Biochemist: The target is ribosome hibernation promoting factor from Chloroflexota.

Target sequence: MQVIVQGKNVEVSDWLRQYVEKKVGKLNRRLPGIQEARVDLRVQNARDADERNVAQITLRRDGVLLRAEERSADLQTSIDMVLDKMVRQIDRFKGRRARGRVRTPAAEPETEAAEAPAGKIVRTKRFPVTAMTPDEAIDQMELLGHDFFIFFNADQQEINVVYRRQDGNYGLLEPEVV

Starting minibinder: QSEKERFVDKMARQVLEQLKRFMPREKAERIAEKVYRQAYREVKGMSEEELLEMLLEKIGKLALKYLRRAMQ

Backbone model:
Amino acid sequence: MQVIVQGKNVEVSDWLRQYVEKKVGKLNRRLPGIQEARVDLRVQNARDADERNVAQITLRRDGVLLRAEERSADLQTSIDMVLDKMVRQIDRFKGRRARGRVRTPAAEPETEAAEAPAGKIVRTKRFPVTAMTPDEAIDQMELLGHDFFIFFNADQQEINVVYRRQDGNYGLLEPEVV
Amino acid sequence: QSEKERFVDKMARQVLEQLKRFMPREKAERIAEKVYRQAYREVKGMSEEELLEMLLEKIGKLALKYLRRAMQ
């Protein structure tokens, strides 16, 4: 896991960098396979002091982004809050896999799948496709700043596409192969 | 570059970035190029929403077909 810590209008001391890296490193144990964790720390001009210190974490795992942001009157507090929020998002992410049961093409959580039932043909290359609901896919689309999002629907176990309509609602495409 | 052509360019970049989540980069690049060429040929005859929906249906079918073959 690569950890990137950046500050804007805030000095990222060695202590602060190590604090963040240590705490963010724990996320890798909670969700194995994180490729990049980006932590953006900034102080902004806000009337409310509770909005001045912003901490944002973006995790990238297998083409999926998880992002959380928190604000408070103190940067360390914002870091702690955003880490707790990210843990909750990780748990929801993992819960979808457990609830979805049927493995996505990459499937079952890598956590215990290593014992893999009885030698299905290893020829099946496992590619890590994260299942999500359409509402989660909309969130991913907006986080990326994209106009659509291709995802594996956890409820249907099929590829779907969400997109933003011009009327401000969202469309869902459920492609079929003939 | 017209407004519709800028839309097609944005679509192509987004297609590539999203397909890389499901397939090797080289495959994703080939599909994105096909989508770009088709979109560019048809941009003058369709609204942006019509073009988006048509391309997304095609992209969704291609991604599903690739994924199902990879699962076999």

Structural biologist: All structures and outcomes here are computed by a structure prediction model, with no experimental check.

Biochemist: What is the expected binding outcome of Q1→S with G60→L in the binder?

Structural biologist: Probably improved binding, so this variant becomes the parent sequence. In helix 3, G60 only grazes the target, whereas leucine nestles against its I159, V161, L173 and P175. Position 1 makes no steady contact either way. Filling that hydrophobic patch is the likelier cause, though neither substitution is tested alone.

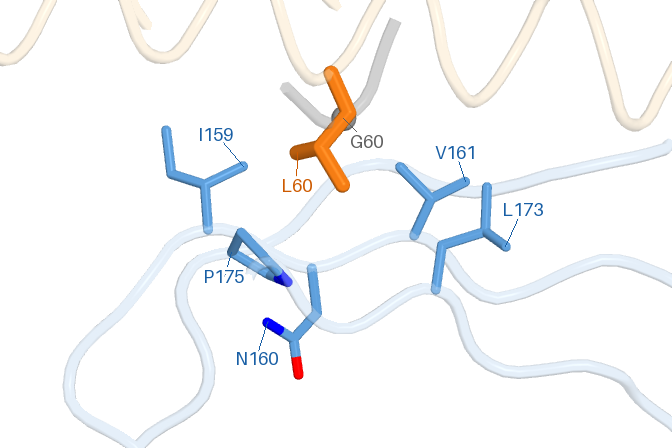
G60→L beside target I159, V161, L173 and P175, with the old side chain gray, the new one orange and target residues blue. Only one of the repeated predictions is pictured each time, with dashes for its possible hydrogen bonds; the discussion ignores those that don't recur across predictions.

Biochemist: Which is predicted to bind more strongly, R21→M or the parent sequence?

Structural biologist: The parent sequence, which stays. In helix 1, R21 lies against target F149 and hydrogen-bonds to the backbone of target I150. Methionine holds no steady contact, and the binder shifts.

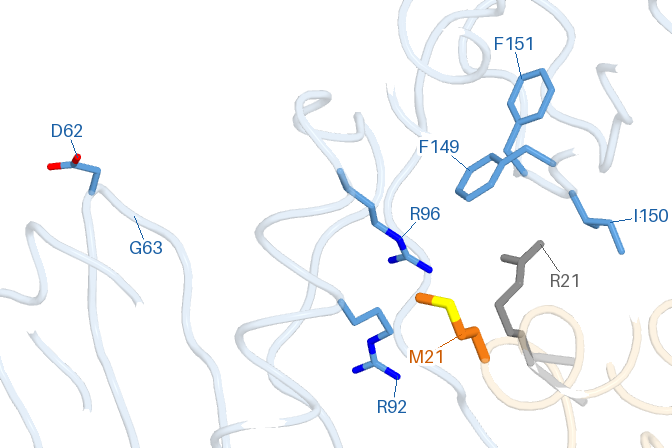
R21→M with target F149, I150 and F151.

Biochemist: Does V15→G weaken predicted binding?

Structural biologist: No, it strengthens it, and we keep it. Glycine gives up most of valine's contact with target F148, but the binder's M11 gains contact with target D147 and F148, and its Q18 with target I150. Removing bulk may let helix 1 settle more snugly.

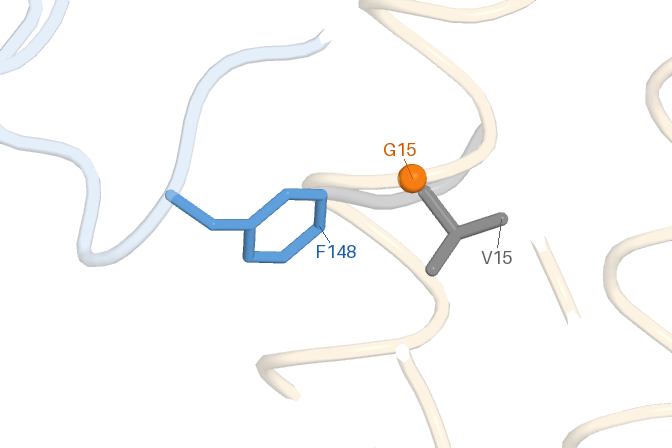
V15→G next to target F148.

Biochemist: Is the K10→D variant likely to gain or lose affinity?

Structural biologist: Likely to lose a great deal, so it is dropped. K10 in helix 1 forms a salt bridge with target D147. Aspartate has the same charge as that partner and makes no steady contact, and the binder moves.

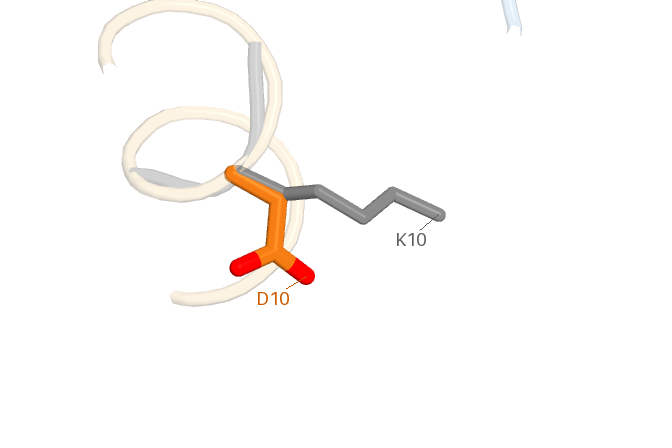
K10→D, with the old binder laid onto the new pose and no target residue near enough to draw.

Biochemist: What should we expect from F22→Y with L64→I?

Structural biologist: Probably diminished binding, so neither is kept. F22 in helix 1 sits among target V129, I150, F151 and I159. Tyrosine adds a hydrogen bond to the I150 backbone but loses F151. In helix 3, I64 touches target E158 and P175 just as leucine does. The hydroxyl may suit this greasy site poorly, but either substitution could be responsible.

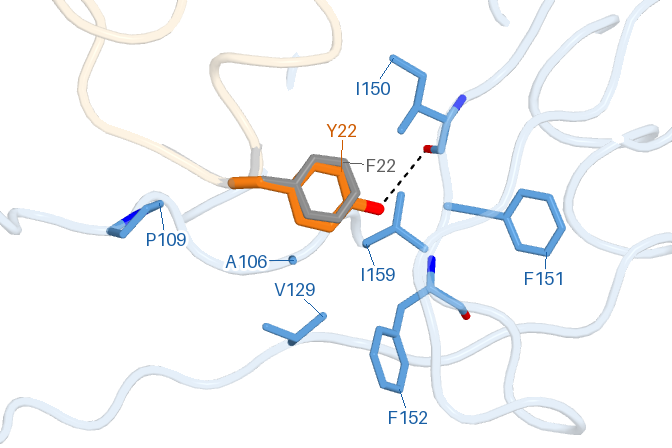
F22→Y among target V129, I150, F151 and I159, with the old binder laid onto the new pose.

Biochemist: How does R21→P rank against the parent sequence?

Structural biologist: The parent sequence is predicted to bind more strongly and stays. Proline loses arginine's contacts with target F149 and I150, and only brushes target D62, G63, F127 and V129. Lacking a backbone NH, it may also disturb helix 1.

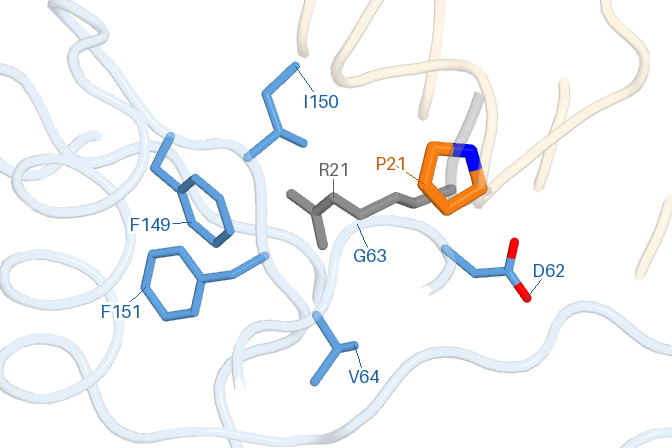
R21→P with target D62, G63, F149 and I150.

Biochemist: Does R68→I weaken binding?

Structural biologist: Yes, in the prediction it does, so R68 stays. This helix 3 arginine pairs with the negative charge of target E158, which isoleucine cannot do. The binder's L64 also loses touch with E158.

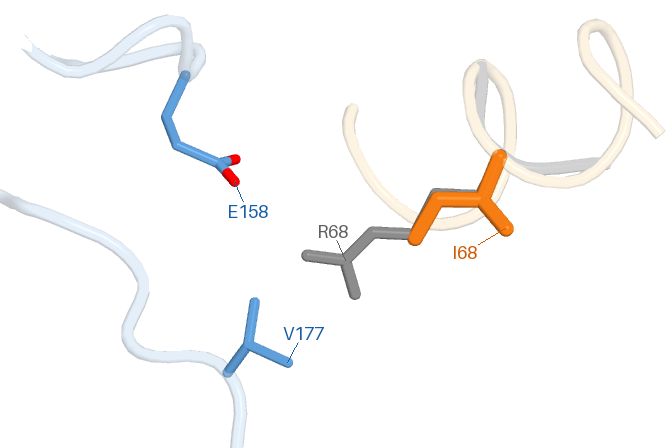
R68→I near target E158 and V177.

Biochemist: Would E49→D gain or lose affinity?

Structural biologist: It is likely to lose affinity and is set aside. The shorter acid in helix 3 keeps the salt bridge to target R165, and adds contact with target Q166, including a hydrogen bond to its backbone. The contacts don't explain the loss.

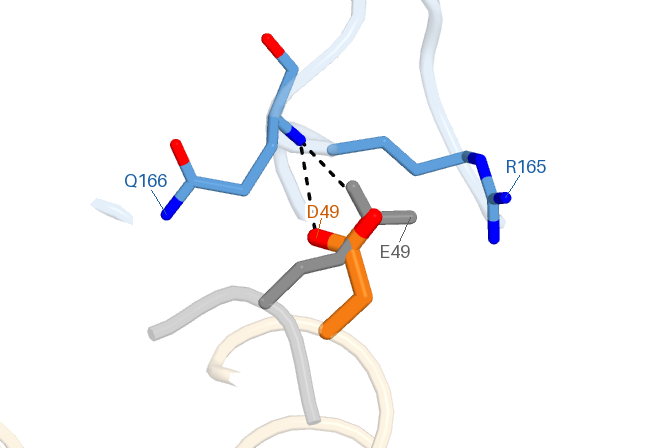
E49→D beside target R165 and Q166.

Biochemist: What is the expected outcome of Q18→H?

Structural biologist: Probably weaker binding, so glutamine remains. From helix 1, Q18 hydrogen-bonds to target H146 and the backbone of target F148 and I150. Histidine keeps the other contacts but loses the bond to I150. Its rigid ring presumably cannot match the reach of glutamine's amide.

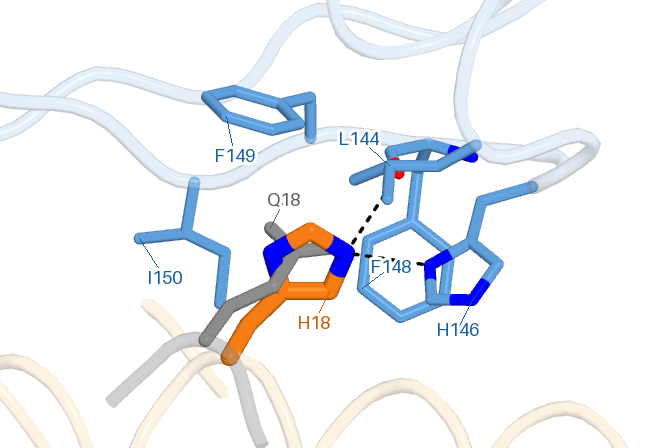
Q18→H with target H146, F148, F149 and I150.

Biochemist: Which ranks higher, S47→N with E57→R or the parent sequence?

Structural biologist: The variant appears stronger in the prediction and becomes the parent sequence. Loop position 47 has no steady target contact before or after. In helix 3, E57 scarcely reaches target L173, while arginine rests against it, and the binder's L60 gains target E174. Arginine's long aliphatic stem may help cover the leucine, but the two substitutions aren't separated.

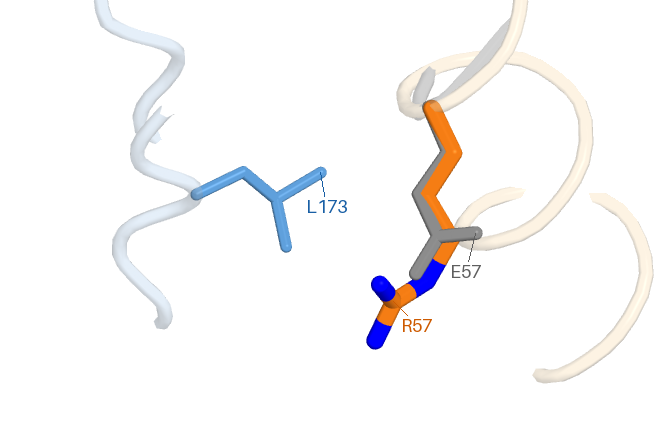
E57→R beside target L173, with the old binder laid onto the new pose.

Biochemist: Is Q14→E predicted to weaken binding?

Structural biologist: Yes, and it is not kept. Q14 in helix 1 hydrogen-bonds to both the side chain and backbone of target D147. Glutamate keeps only the backbone bond and brings a negative charge close to that aspartate, which probably repels it. The binder's Q18 also loses its bond to target H146.

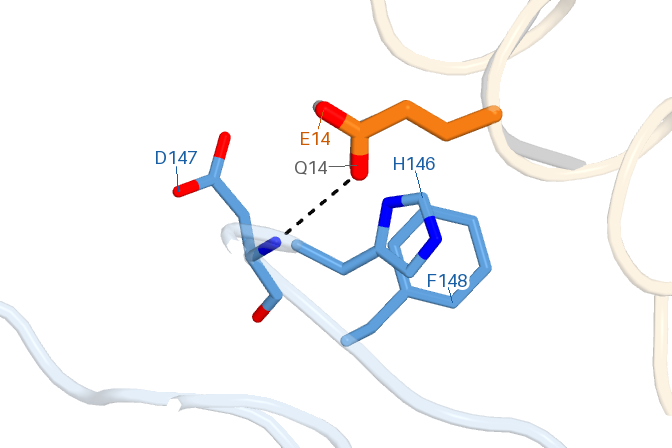
Q14→E with target H146, D147 and F148, the old binder laid onto the new pose.

Biochemist: Is R21→N likely to gain or lose affinity?

Structural biologist: Likely neither; affinity probably holds, and the parent sequence stays. Asparagine gives up target F149 and the I150 hydrogen bond, only skimming target F127, P128 and V129. Losing arginine's contacts therefore cannot by itself explain the methionine and proline results. A polar side chain may simply suit this position better.

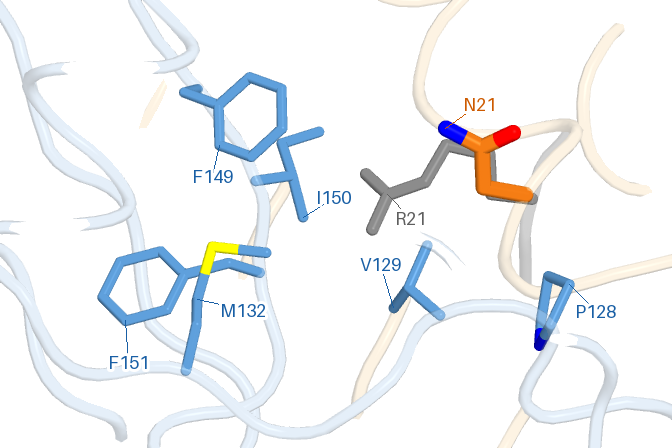
R21→N with target P128, V129, F149 and I150.

Biochemist: What is expected of Q14→H with F22→M?

Structural biologist: Probably greatly diminished binding, so both are dropped. Histidine still touches target H146 and F148 but loses both hydrogen bonds to target D147. Methionine retains only target I150 from phenylalanine's hydrophobic cluster, and the binder repositions. Helix 1 seems to loosen in two places, though I can't apportion the blame.

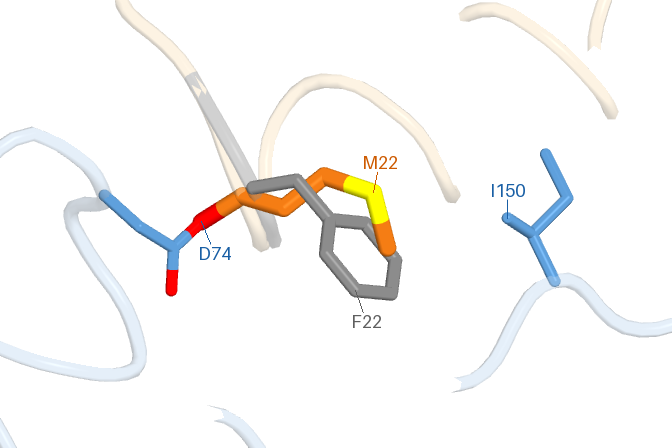
F22→M with target D74 and I150, the old binder laid onto the new pose.

Biochemist: How does L55→M compare with the parent sequence?

Structural biologist: The variant is predicted to bind more strongly, so it is carried forward. Neither side chain at this helix 3 position has a steady target contact. The binder's pose shifts, but the contacts offer no explanation for the gain.

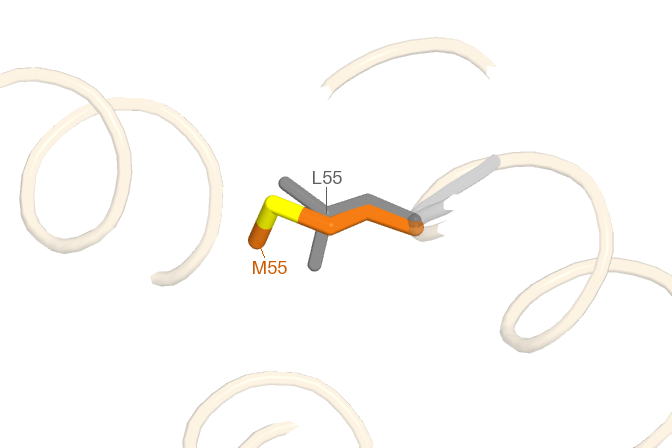
L55→M, with the old binder laid onto the new pose and no target residue within drawing range.

Biochemist: Does E53→L with L60→F weaken binding?

Structural biologist: Yes, according to the model, so neither is adopted. In helix 3, L53 still touches target Y163 but loses glutamate's hydrogen bond to it and the salt bridge to target R165. F60 keeps leucine's contacts and adds target N160, while the pose shifts and the binder's R57 leaves target L173. Lost polar bonds, the bulkier ring or both could be the cause.

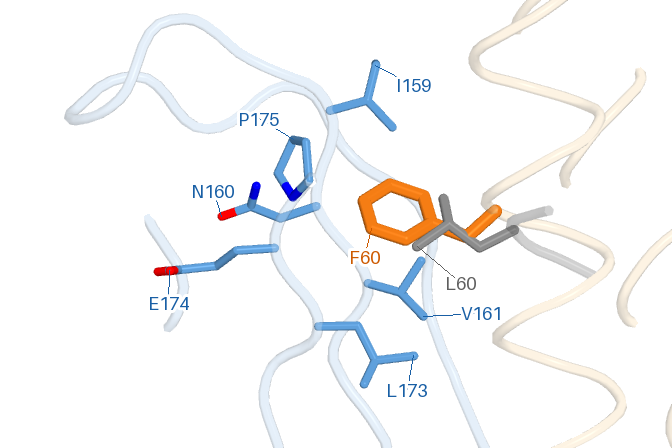
L60→F among target I159, N160, V161, L173, E174 and P175.

Biochemist: Should L56→H gain or lose affinity?

Structural biologist: It is likely to lose substantially, and leucine stays. Both helix 3 side chains contact target F148, V161, Y163 and L173, but burying polar histidine among them is probably costly. The binder shifts, and its E53 loses the salt bridge to target R165.

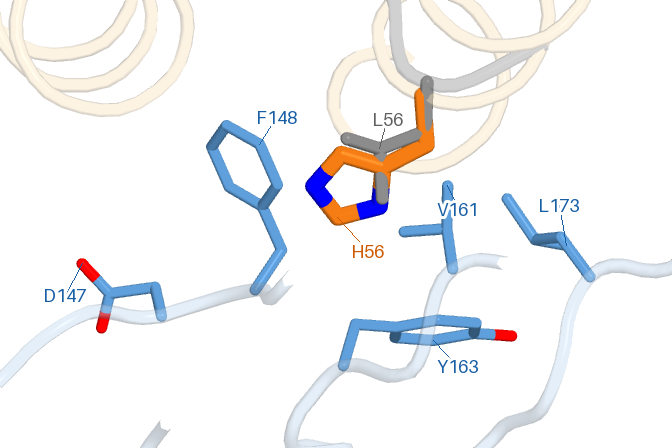
L56→H among target F148, V161, Y163 and L173, with the old binder laid onto the new pose.

Biochemist: Which design comes out best overall?

Structural biologist: The one combining Q1→S, V15→G, S47→N, L55→M, E57→R and G60→L. It is predicted to bind far better than the start, and its modelled interface is confident.

Final sequence: SSEKERFVDKMARQGLEQLKRFMPREKAERIAEKVYRQAYREVKGMNEEELLEMMLRKILKLALKYLRRAMQ

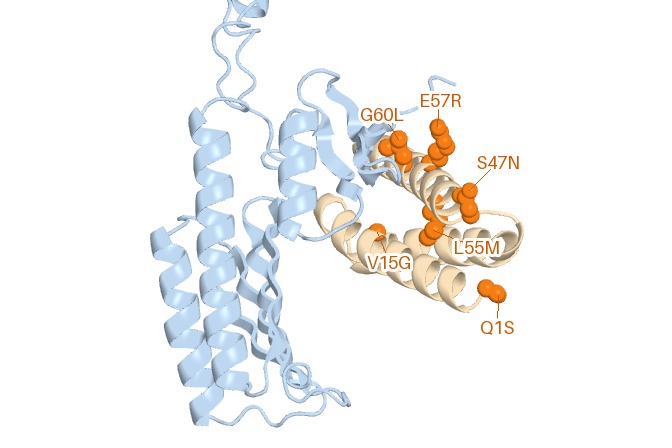
The final complex, with the target pale blue, the binder pale orange and side chains that differ from the start as orange spheres.

Biochemist: What does this target want from a binder?

Structural biologist: The predictions favor two helices covering its hydrophobic strands, with polar partners around the edges. On helix 3, leucines at 56 and 60 cover target F148, V161, Y163, L173 and their neighbours. On helix 1, they favor glycine over valine at 15, and glutamines at 14 and 18 to hydrogen-bond with the target between H146 and I150.

At the rim, they favor complementary charges: binder K10 for target D147, R68 for target E158, and E49 for target R165. Binder F22, E53 and R57 also look useful, though they are only changed in paired substitutions. Position 21 tolerates arginine or asparagine better than methionine or proline.

The predictions argue against acids near target D147, histidine at binder position 18 or in the hydrophobic site at 56, and shortening the binder's E49. Extra contacts alone do not guarantee better predicted binding.